User: The target is a nucleotide-binding universal stress protein of the UspA family, from Allokutzneria.

Target sequence: MAQRNTAPIVVGVDGGELGRRALAWAVEEARRRGCPVQAIHVWAHTPVNDVLLGSVRQMHEQARALLRQEVCAVTEGMEGIPEIVQECIPGTPANVLIEVAQDAAMLVLGRHRGGVARQAFIGSVSSACARRAFCPVVVIPGPRPRRNNAAEG

Starting binder: SIEEPEIFFDPKKEEAVETVKEIIRHFFIEPGLKGKRIKSIKRVDEMVEENAGKKESKRVYLRLSYYDDN

Backbone model:
């Protein structure tokens, strides 16, 4: 029954702006806590993709390159970078993330700001994690859309 | 701009509550009133989940916001 103050922060990285914002938040929080980050990119491994492309190795390598680029982008110029473990795991995003985060201090994810109610969150992954994860789930919404015709300012 | 992290957790789990308190503390560690940063925490709603006819499990979520300038 040891309580670990160094339990990692797990963050899901999808390669887009949503994942980058989530990763940036997670890294900064980990720096403040003094704990490592587990940056997880979950990639699709479906029979259709395997048959059509015939290159699971290529898909895996692309996933790793994507995750590396995102970590580099977030940590460039940062002082006191926490330990960041990078993992690319094939599977269903919510299930993989929940499993990896079983002993994590928290699970961090991004989400779209789409047209749903402001209290709702978008995307089956963040919703499933918020309901099922064993630790707190922090959801970082994407950037607000820029409106050219917003209030004349 | 508005940054609105949403934090979902089970308020019955002491470890989760402590983690959330630490997140909130870090969010407020820079008091920035001269920078015109106004920080707020809203309890939005709770998610209710029932397992096998037992007491429903509630998850609370908080939205952390701050406004810069005005």
């Amino acid at each position: 029954m040891a309580q670990r103050n160094t339990a990692p922060i797990v963050v899901g990285v999808d390669g887009g702006e949503l994942g980058r914002r989530a990763l940036a938040w997670a890294v900064e929080e980990a720096r403040r806590r003094g704990c490592p980050v587990q940056a997880i990119h979950v990639w699709a491994h479906t029979p259709v993709n395997d048959v059509l492309l015939g290159s699971v190795r290529q898909m895996h390598e692309q996933a790793r390159a994507l995750l590396r680029q995102e970590v580099c982008a977030v940590t460039e110029g940062m002082e006191g970078i926490p330990e960041i473990v990078q993992e690319c795991i094939p599977g269903t995003p919510a299930n993989v993330l929940i499993e990896v985060a079983q002993d994590a201090a928290m699970l961090v994810l991004g989400r779209h700001r789409g047209g749903v109610a402001r209290q709702a969150f978008i995307g089956s992954v963040s919703s499933a994690c918020a309901r099922r994860a064993f630790c707190p789930v922090v959801v970082i919404p994407g950037p607000r859309p820029r409106r050219n015709n917003a209030a004349e300012g | 701009s508005i940054e609105e992290p949403e934090i979902f957790f089970d308020p019955k789990k002491e470890e989760a509550v402590e983690t959330v308190k630490e997140i909130i503390r870090h969010f407020f560690i820079e008091p920035g009133l001269k920078g015109k940063r106004i920080k707020s925490i809203k309890r939005v709603d709770e998610m209710v989940e029932e397992n096998a006819g037992k007491k429903e499990s509630k998850r609370v979520y908080l939205r952390l916001s701050y406004y810069d300038d005005n």

Every structure and outcome here is computed by a prediction model, not measured.

For the first round, say whether D10R in the binder raises predicted binding.

Expert: It doesn't; it lowers it sharply. D10 sits in a loop with no steady target contact, and with arginine the model cannot place the binder reliably. No lost contact of D10 explains this.

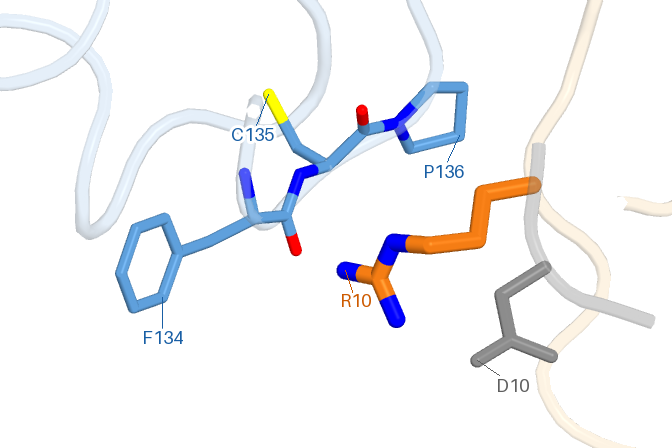
D10R overlaid on the earlier pose near target F134, C135 and P136, with the old side chain gray, the new one orange and target residues blue. The close-ups each come from a single predicted structure, whose polar contacts are dashed; a bond that most other predictions lack is treated as absent in the text.

User: Judge the I23Y variant: does predicted binding drop?

Expert: Yes, steeply. I23, in the binder's first helix, nestles against target W25 and M106, whereas the tyrosine variant has no dependable pose. A larger, polar-tipped ring probably fits this hydrophobic spot poorly.

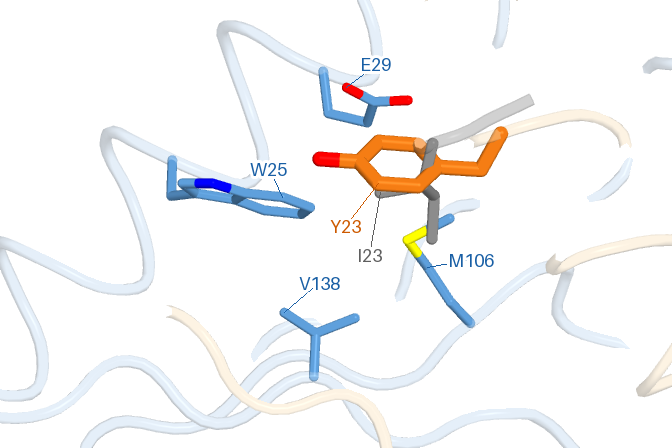
I23Y with target W25, E29, M106 and V138.

User: Rate E22R/E49Q: helps, hurts, or neutral?

Expert: It hurts predicted binding. On the first helix, E22 forms a salt bridge with target R33, and arginine puts a like charge there instead. On the second, E49Q gives up a faint touch of target R131. Repulsion is a plausible cause, though the changes aren't separated.

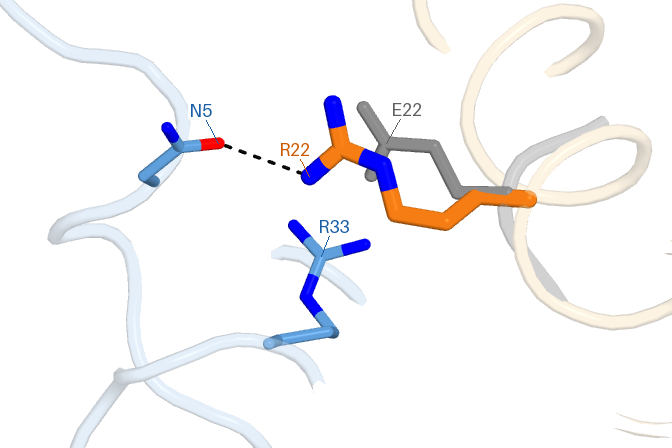
E22R with target N5 and R33.

User: Does D45E/R59I improve the fit to the target?

Expert: No, predicted binding is essentially unchanged. Position 45, in the second helix, makes no steady contact either way. Loop residue R59 hydrogen-bonds to the backbone of target A130, R131 and A133. Isoleucine loses those bonds but still lies against R131, which may be enough.

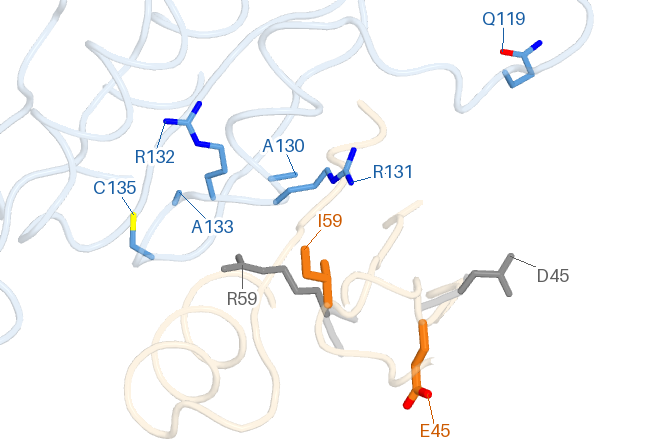
R59I, from D45E/R59I, with target A130, R131, A133 and C135.

User: Say whether D45Y raises binding.

Expert: It doesn't; predicted binding is flat. Neither aspartate nor tyrosine steadily engages the target here, so the starting design remains the baseline.

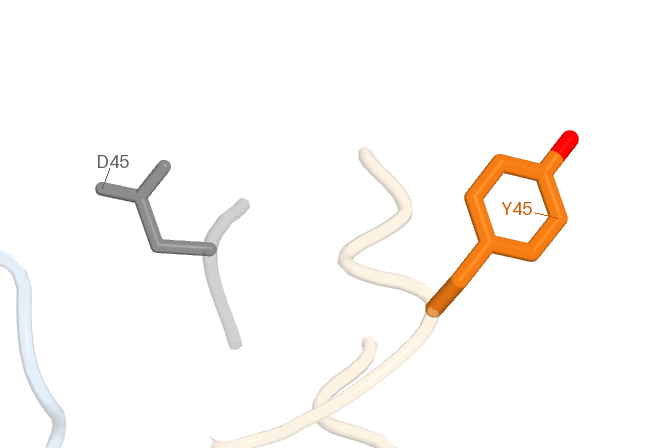
D45Y, with the old binder overlaid on the new pose and no target residue near enough to draw.

User: Judge H26F: does binding drop?

Expert: Yes, it is predicted to drop. H26, on the first helix, hydrogen-bonds to target E29 and rests against E29, R32 and R33. Phenylalanine keeps only the R32 contact, probably because its ring has no polar atoms for this charged patch.

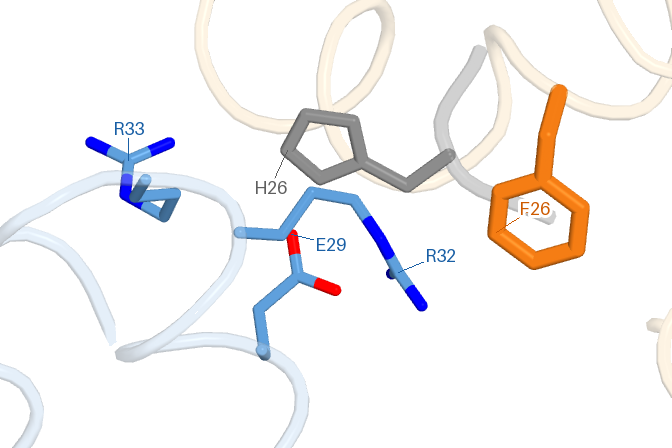
H26F with target E29, R32 and R33.

User: Does F8R help, hurt, or make no difference?

Expert: It hurts modelled binding. F8, on the binder's first strand, touches target A130 and V139 while its backbone pairs with target V137. Arginine keeps the pairing and A130 but loses V139, and its charge likely suits these nonpolar neighbours badly.

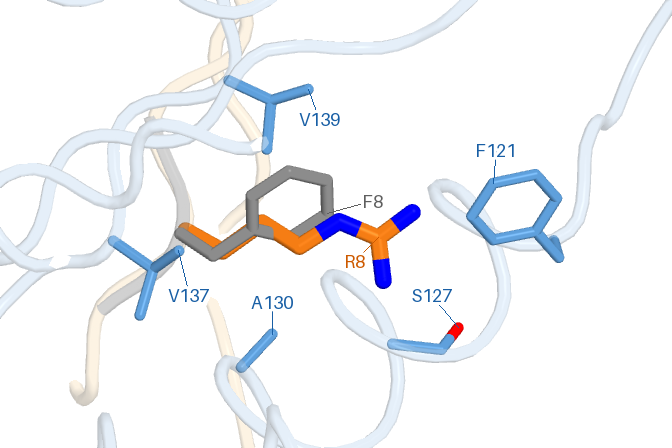
F8R with target F121, A130, V137 and V139.

User: Does H26Y improve complementarity with the target?

Expert: No, predicted binding worsens. Like phenylalanine, tyrosine touches only target R32, and its hydroxyl doesn't restore the bond to E29. Histidine's compact size and ring nitrogens both seem to matter.

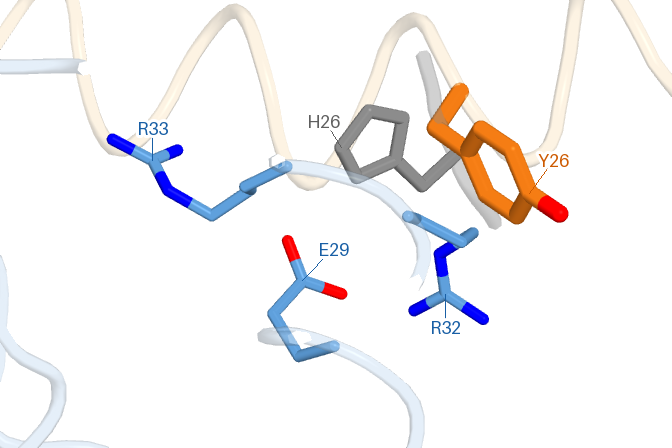
H26Y with target E29, R32 and R33.

User: Say whether E4A/F8L raises binding.

Expert: It doesn't; predicted binding falls. Loop residue E4 forms salt bridges with target R113 and R144, while alanine merely grazes P141. L8 keeps target A130 and the strand pairing but loses V139. Elsewhere, binder E3 picks up R113, and R59 no longer lies against R131. This round alone can't divide the blame.

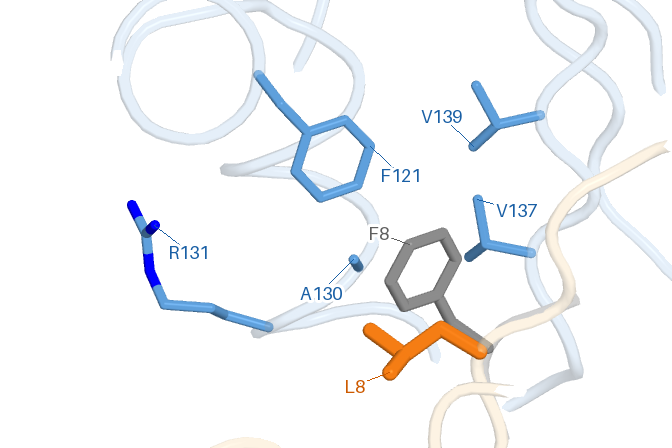
F8L, from E4A/F8L, with target A130, V137 and V139.

User: Judge T19S: does binding drop?

Expert: No, it holds steady in the prediction. T19, on the first helix, leans on target P136. Serine trades that for hydrogen bonds to target R33 and the A105 backbone, and binder E22 settles against R33. The exchange looks even, and the baseline stays.

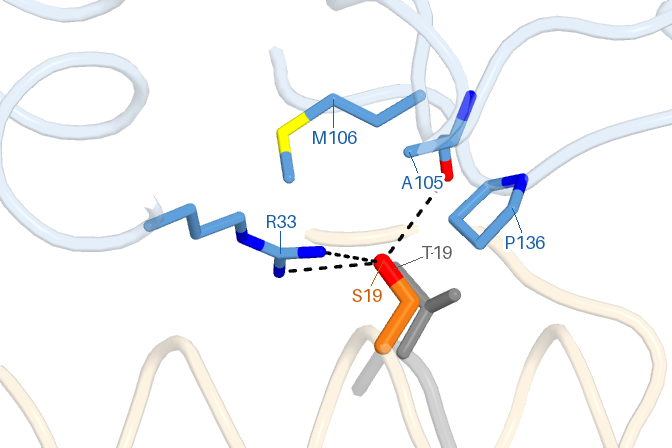
T19S with target R33, A105, M106 and P136.

User: Rate E3P: helps, hurts, or neutral?

Expert: It helps predicted binding and enters the baseline. E3, in the N-terminal loop, gives up a salt bridge with target R21, and proline sits against target W25. Binder P5 now meets W25 too, E30 pairs with target R32, and Y66 hydrogen-bonds to R144, while H26 loses R33. Prolines stack well on tryptophan and stiffen loops, which may explain the gain.

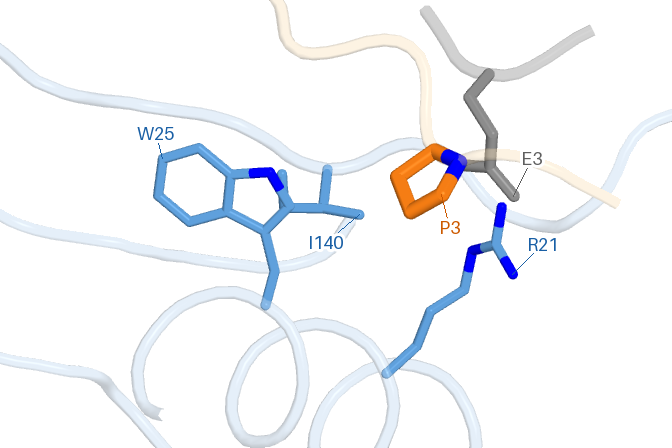
E3P with target R21, W25 and I140.

User: Does T19I improve the fit over this baseline?

Expert: No, predicted binding is about the same. Isoleucine keeps threonine's contact with target P136 and adds A105, to no evident benefit. Position 19 appears tolerant, and threonine stays.

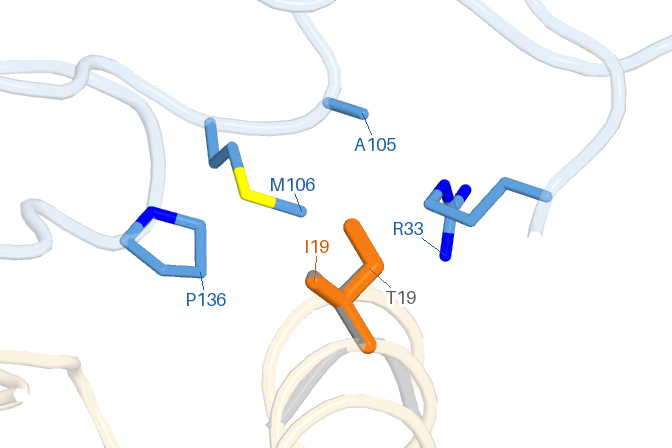
T19I with target R33, A105, M106 and P136.

User: Say whether R59N raises binding.

Expert: It doesn't; it lowers predicted binding. Asparagine keeps only the hydrogen bond to the target's A130 backbone and no longer lies against R131. The salt bridge from binder E30 to R32 also goes. Since the isoleucine variant managed without these hydrogen bonds, losing the R131 packing is the likelier cause.

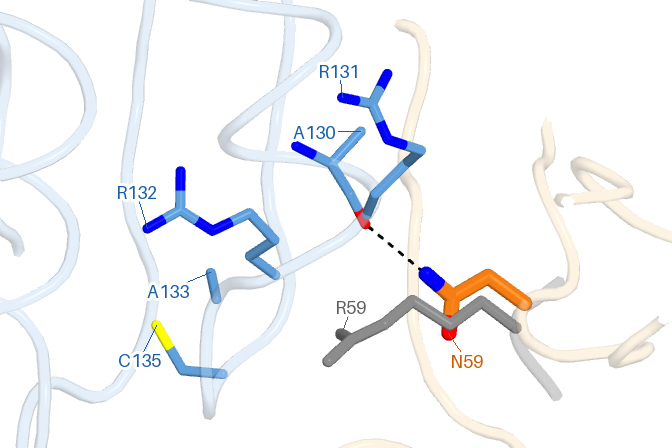
R59N with target A130, R131, A133 and C135.

User: Judge the A16N/S40A variant: does binding drop?

Expert: No, predicted binding climbs a long way, and both changes join the baseline. Position 16, on the first helix, touches target P136 before and after, and position 40, on the second, makes no steady contact. Binder H26 regains target R33, while E30 loses R32 and Y66 loses R144. These contacts don't explain the gain, and neither change can be credited alone.

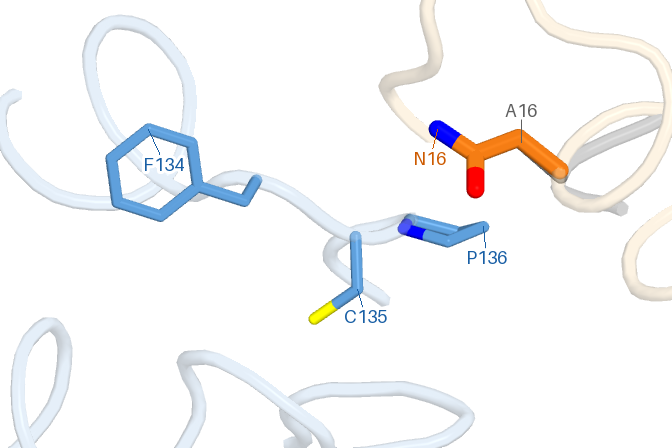
A16N, from A16N/S40A, with target F134, C135 and P136.

User: Rate F9I/R59M: helps, hurts, or neutral?

Expert: It hurts, by the prediction. F9, on the first strand, rests on target P136, and isoleucine loses that contact. R59 in this baseline hydrogen-bonds to the backbone of target A130, A133 and C135 and lies against R131. Methionine only brushes the first three and leaves R131. Either change could be responsible.

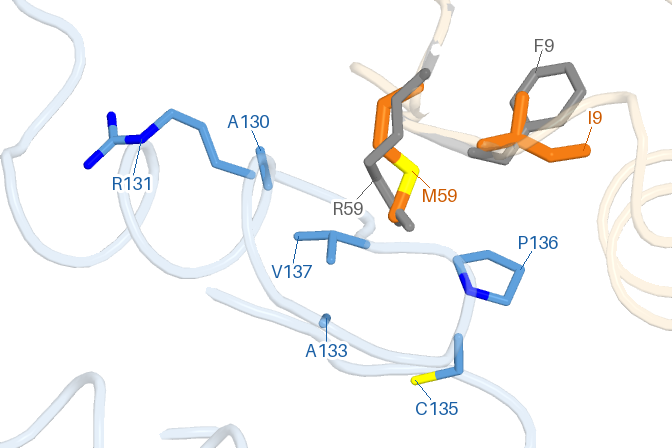
F9I/R59M with target A130, R131, A133, C135 and P136.

User: Does F8Y/N16M improve complementarity?

Expert: No, computed binding barely moves. Y8 keeps phenylalanine's contacts and adds target I122, while M16 reaches beyond P136 to F134 and C135. The broader contact brings no net gain, so neither is kept.

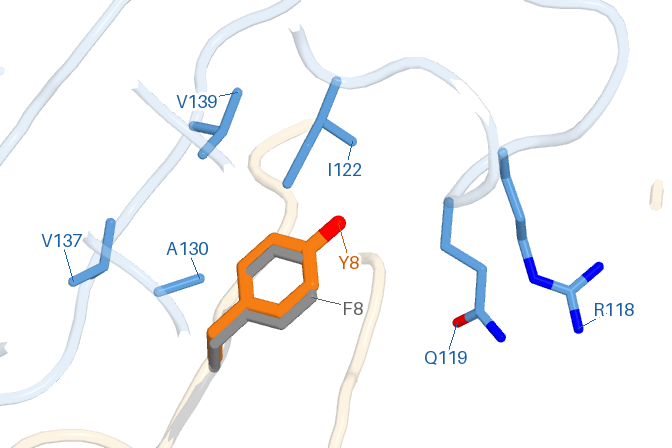
F8Y, from F8Y/N16M, with target I122, A130, V137 and V139.

User: Say whether F8L alone raises binding.

Expert: It doesn't; predicted binding is level. Leucine keeps target A130 and the V137 pairing but loses V139, and binder P5 slips off I140. So arginine's trouble here was probably its charge more than the lost V139 contact. This also points to E4A in the earlier E4A/F8L decline, although the baseline has since changed.

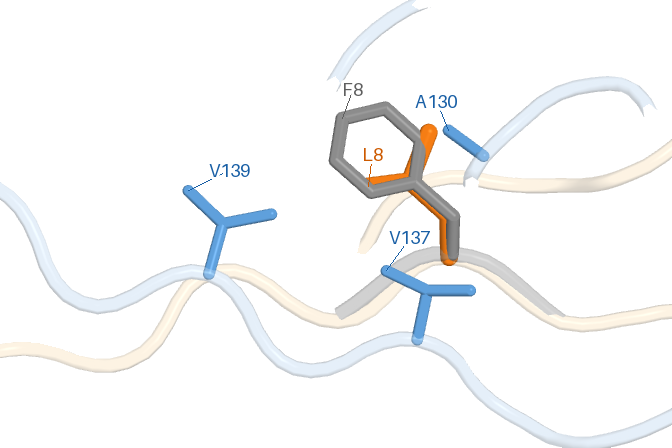
F8L with target A130, V137 and V139.

User: Judge P3R/F8D: does binding drop?

Expert: Yes, predicted binding plunges. The proline on target W25 and the phenylalanine against A130 and V139 both give way to charged residues, and the model finds no trustworthy arrangement. Charge at these hydrophobic sites is a likely cause, but the two effects can't be separated.

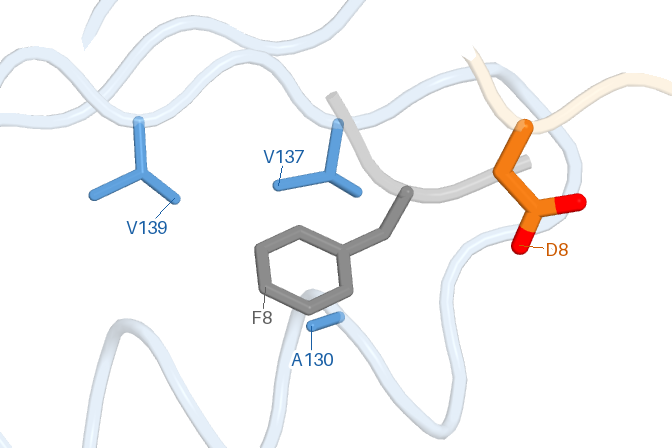
F8D, from P3R/F8D, overlaid on the earlier pose with target A130, V137 and V139.

User: Which design comes out best, and what does this target want?

Expert: The best carries E3P/A16N/S40A. It is predicted to bind far better than the start, with a confidently modelled interface.

Final binder: SIPEPEIFFDPKKEENVETVKEIIRHFFIEPGLKGKRIKAIKRVDEMVEENAGKKESKRVYLRLSYYDDN

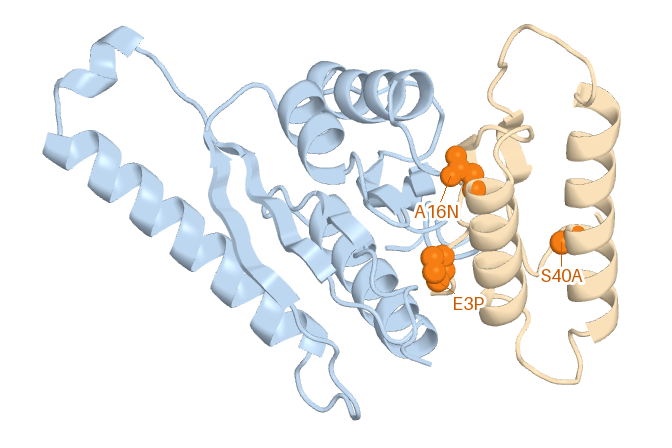
The final complex, with the target pale blue, the binder pale orange and the side chains that differ from the start as orange spheres.

The predictions favor a binder strand that pairs, through E6 and F8, with the backbone of target V139 and V137, backed by hydrophobic contacts. Position 8 suits phenylalanine and appears to accept leucine or tyrosine. Binder I7 covers target V138, and F9 and V20 meet P136. Target W25 is best served by prolines at 3 and 5 and isoleucine at 23.

Around this core, they favor acids facing the target's arginines: E4 for R113 and R144, E22 for R33, and E6, which is never varied, for R111. Position 26 prefers histidine for target E29, and 59 seems to need a side chain that lies against R131, as arginine and isoleucine do. N16 and A40 are favored as a pair, while 19 and 45 are tolerant.

The predictions argue against charge at 8, tyrosine at 23, phenylalanine or tyrosine at 26, asparagine at 59, arginine at 10 and, less certainly, removing the acids at 4 and 22.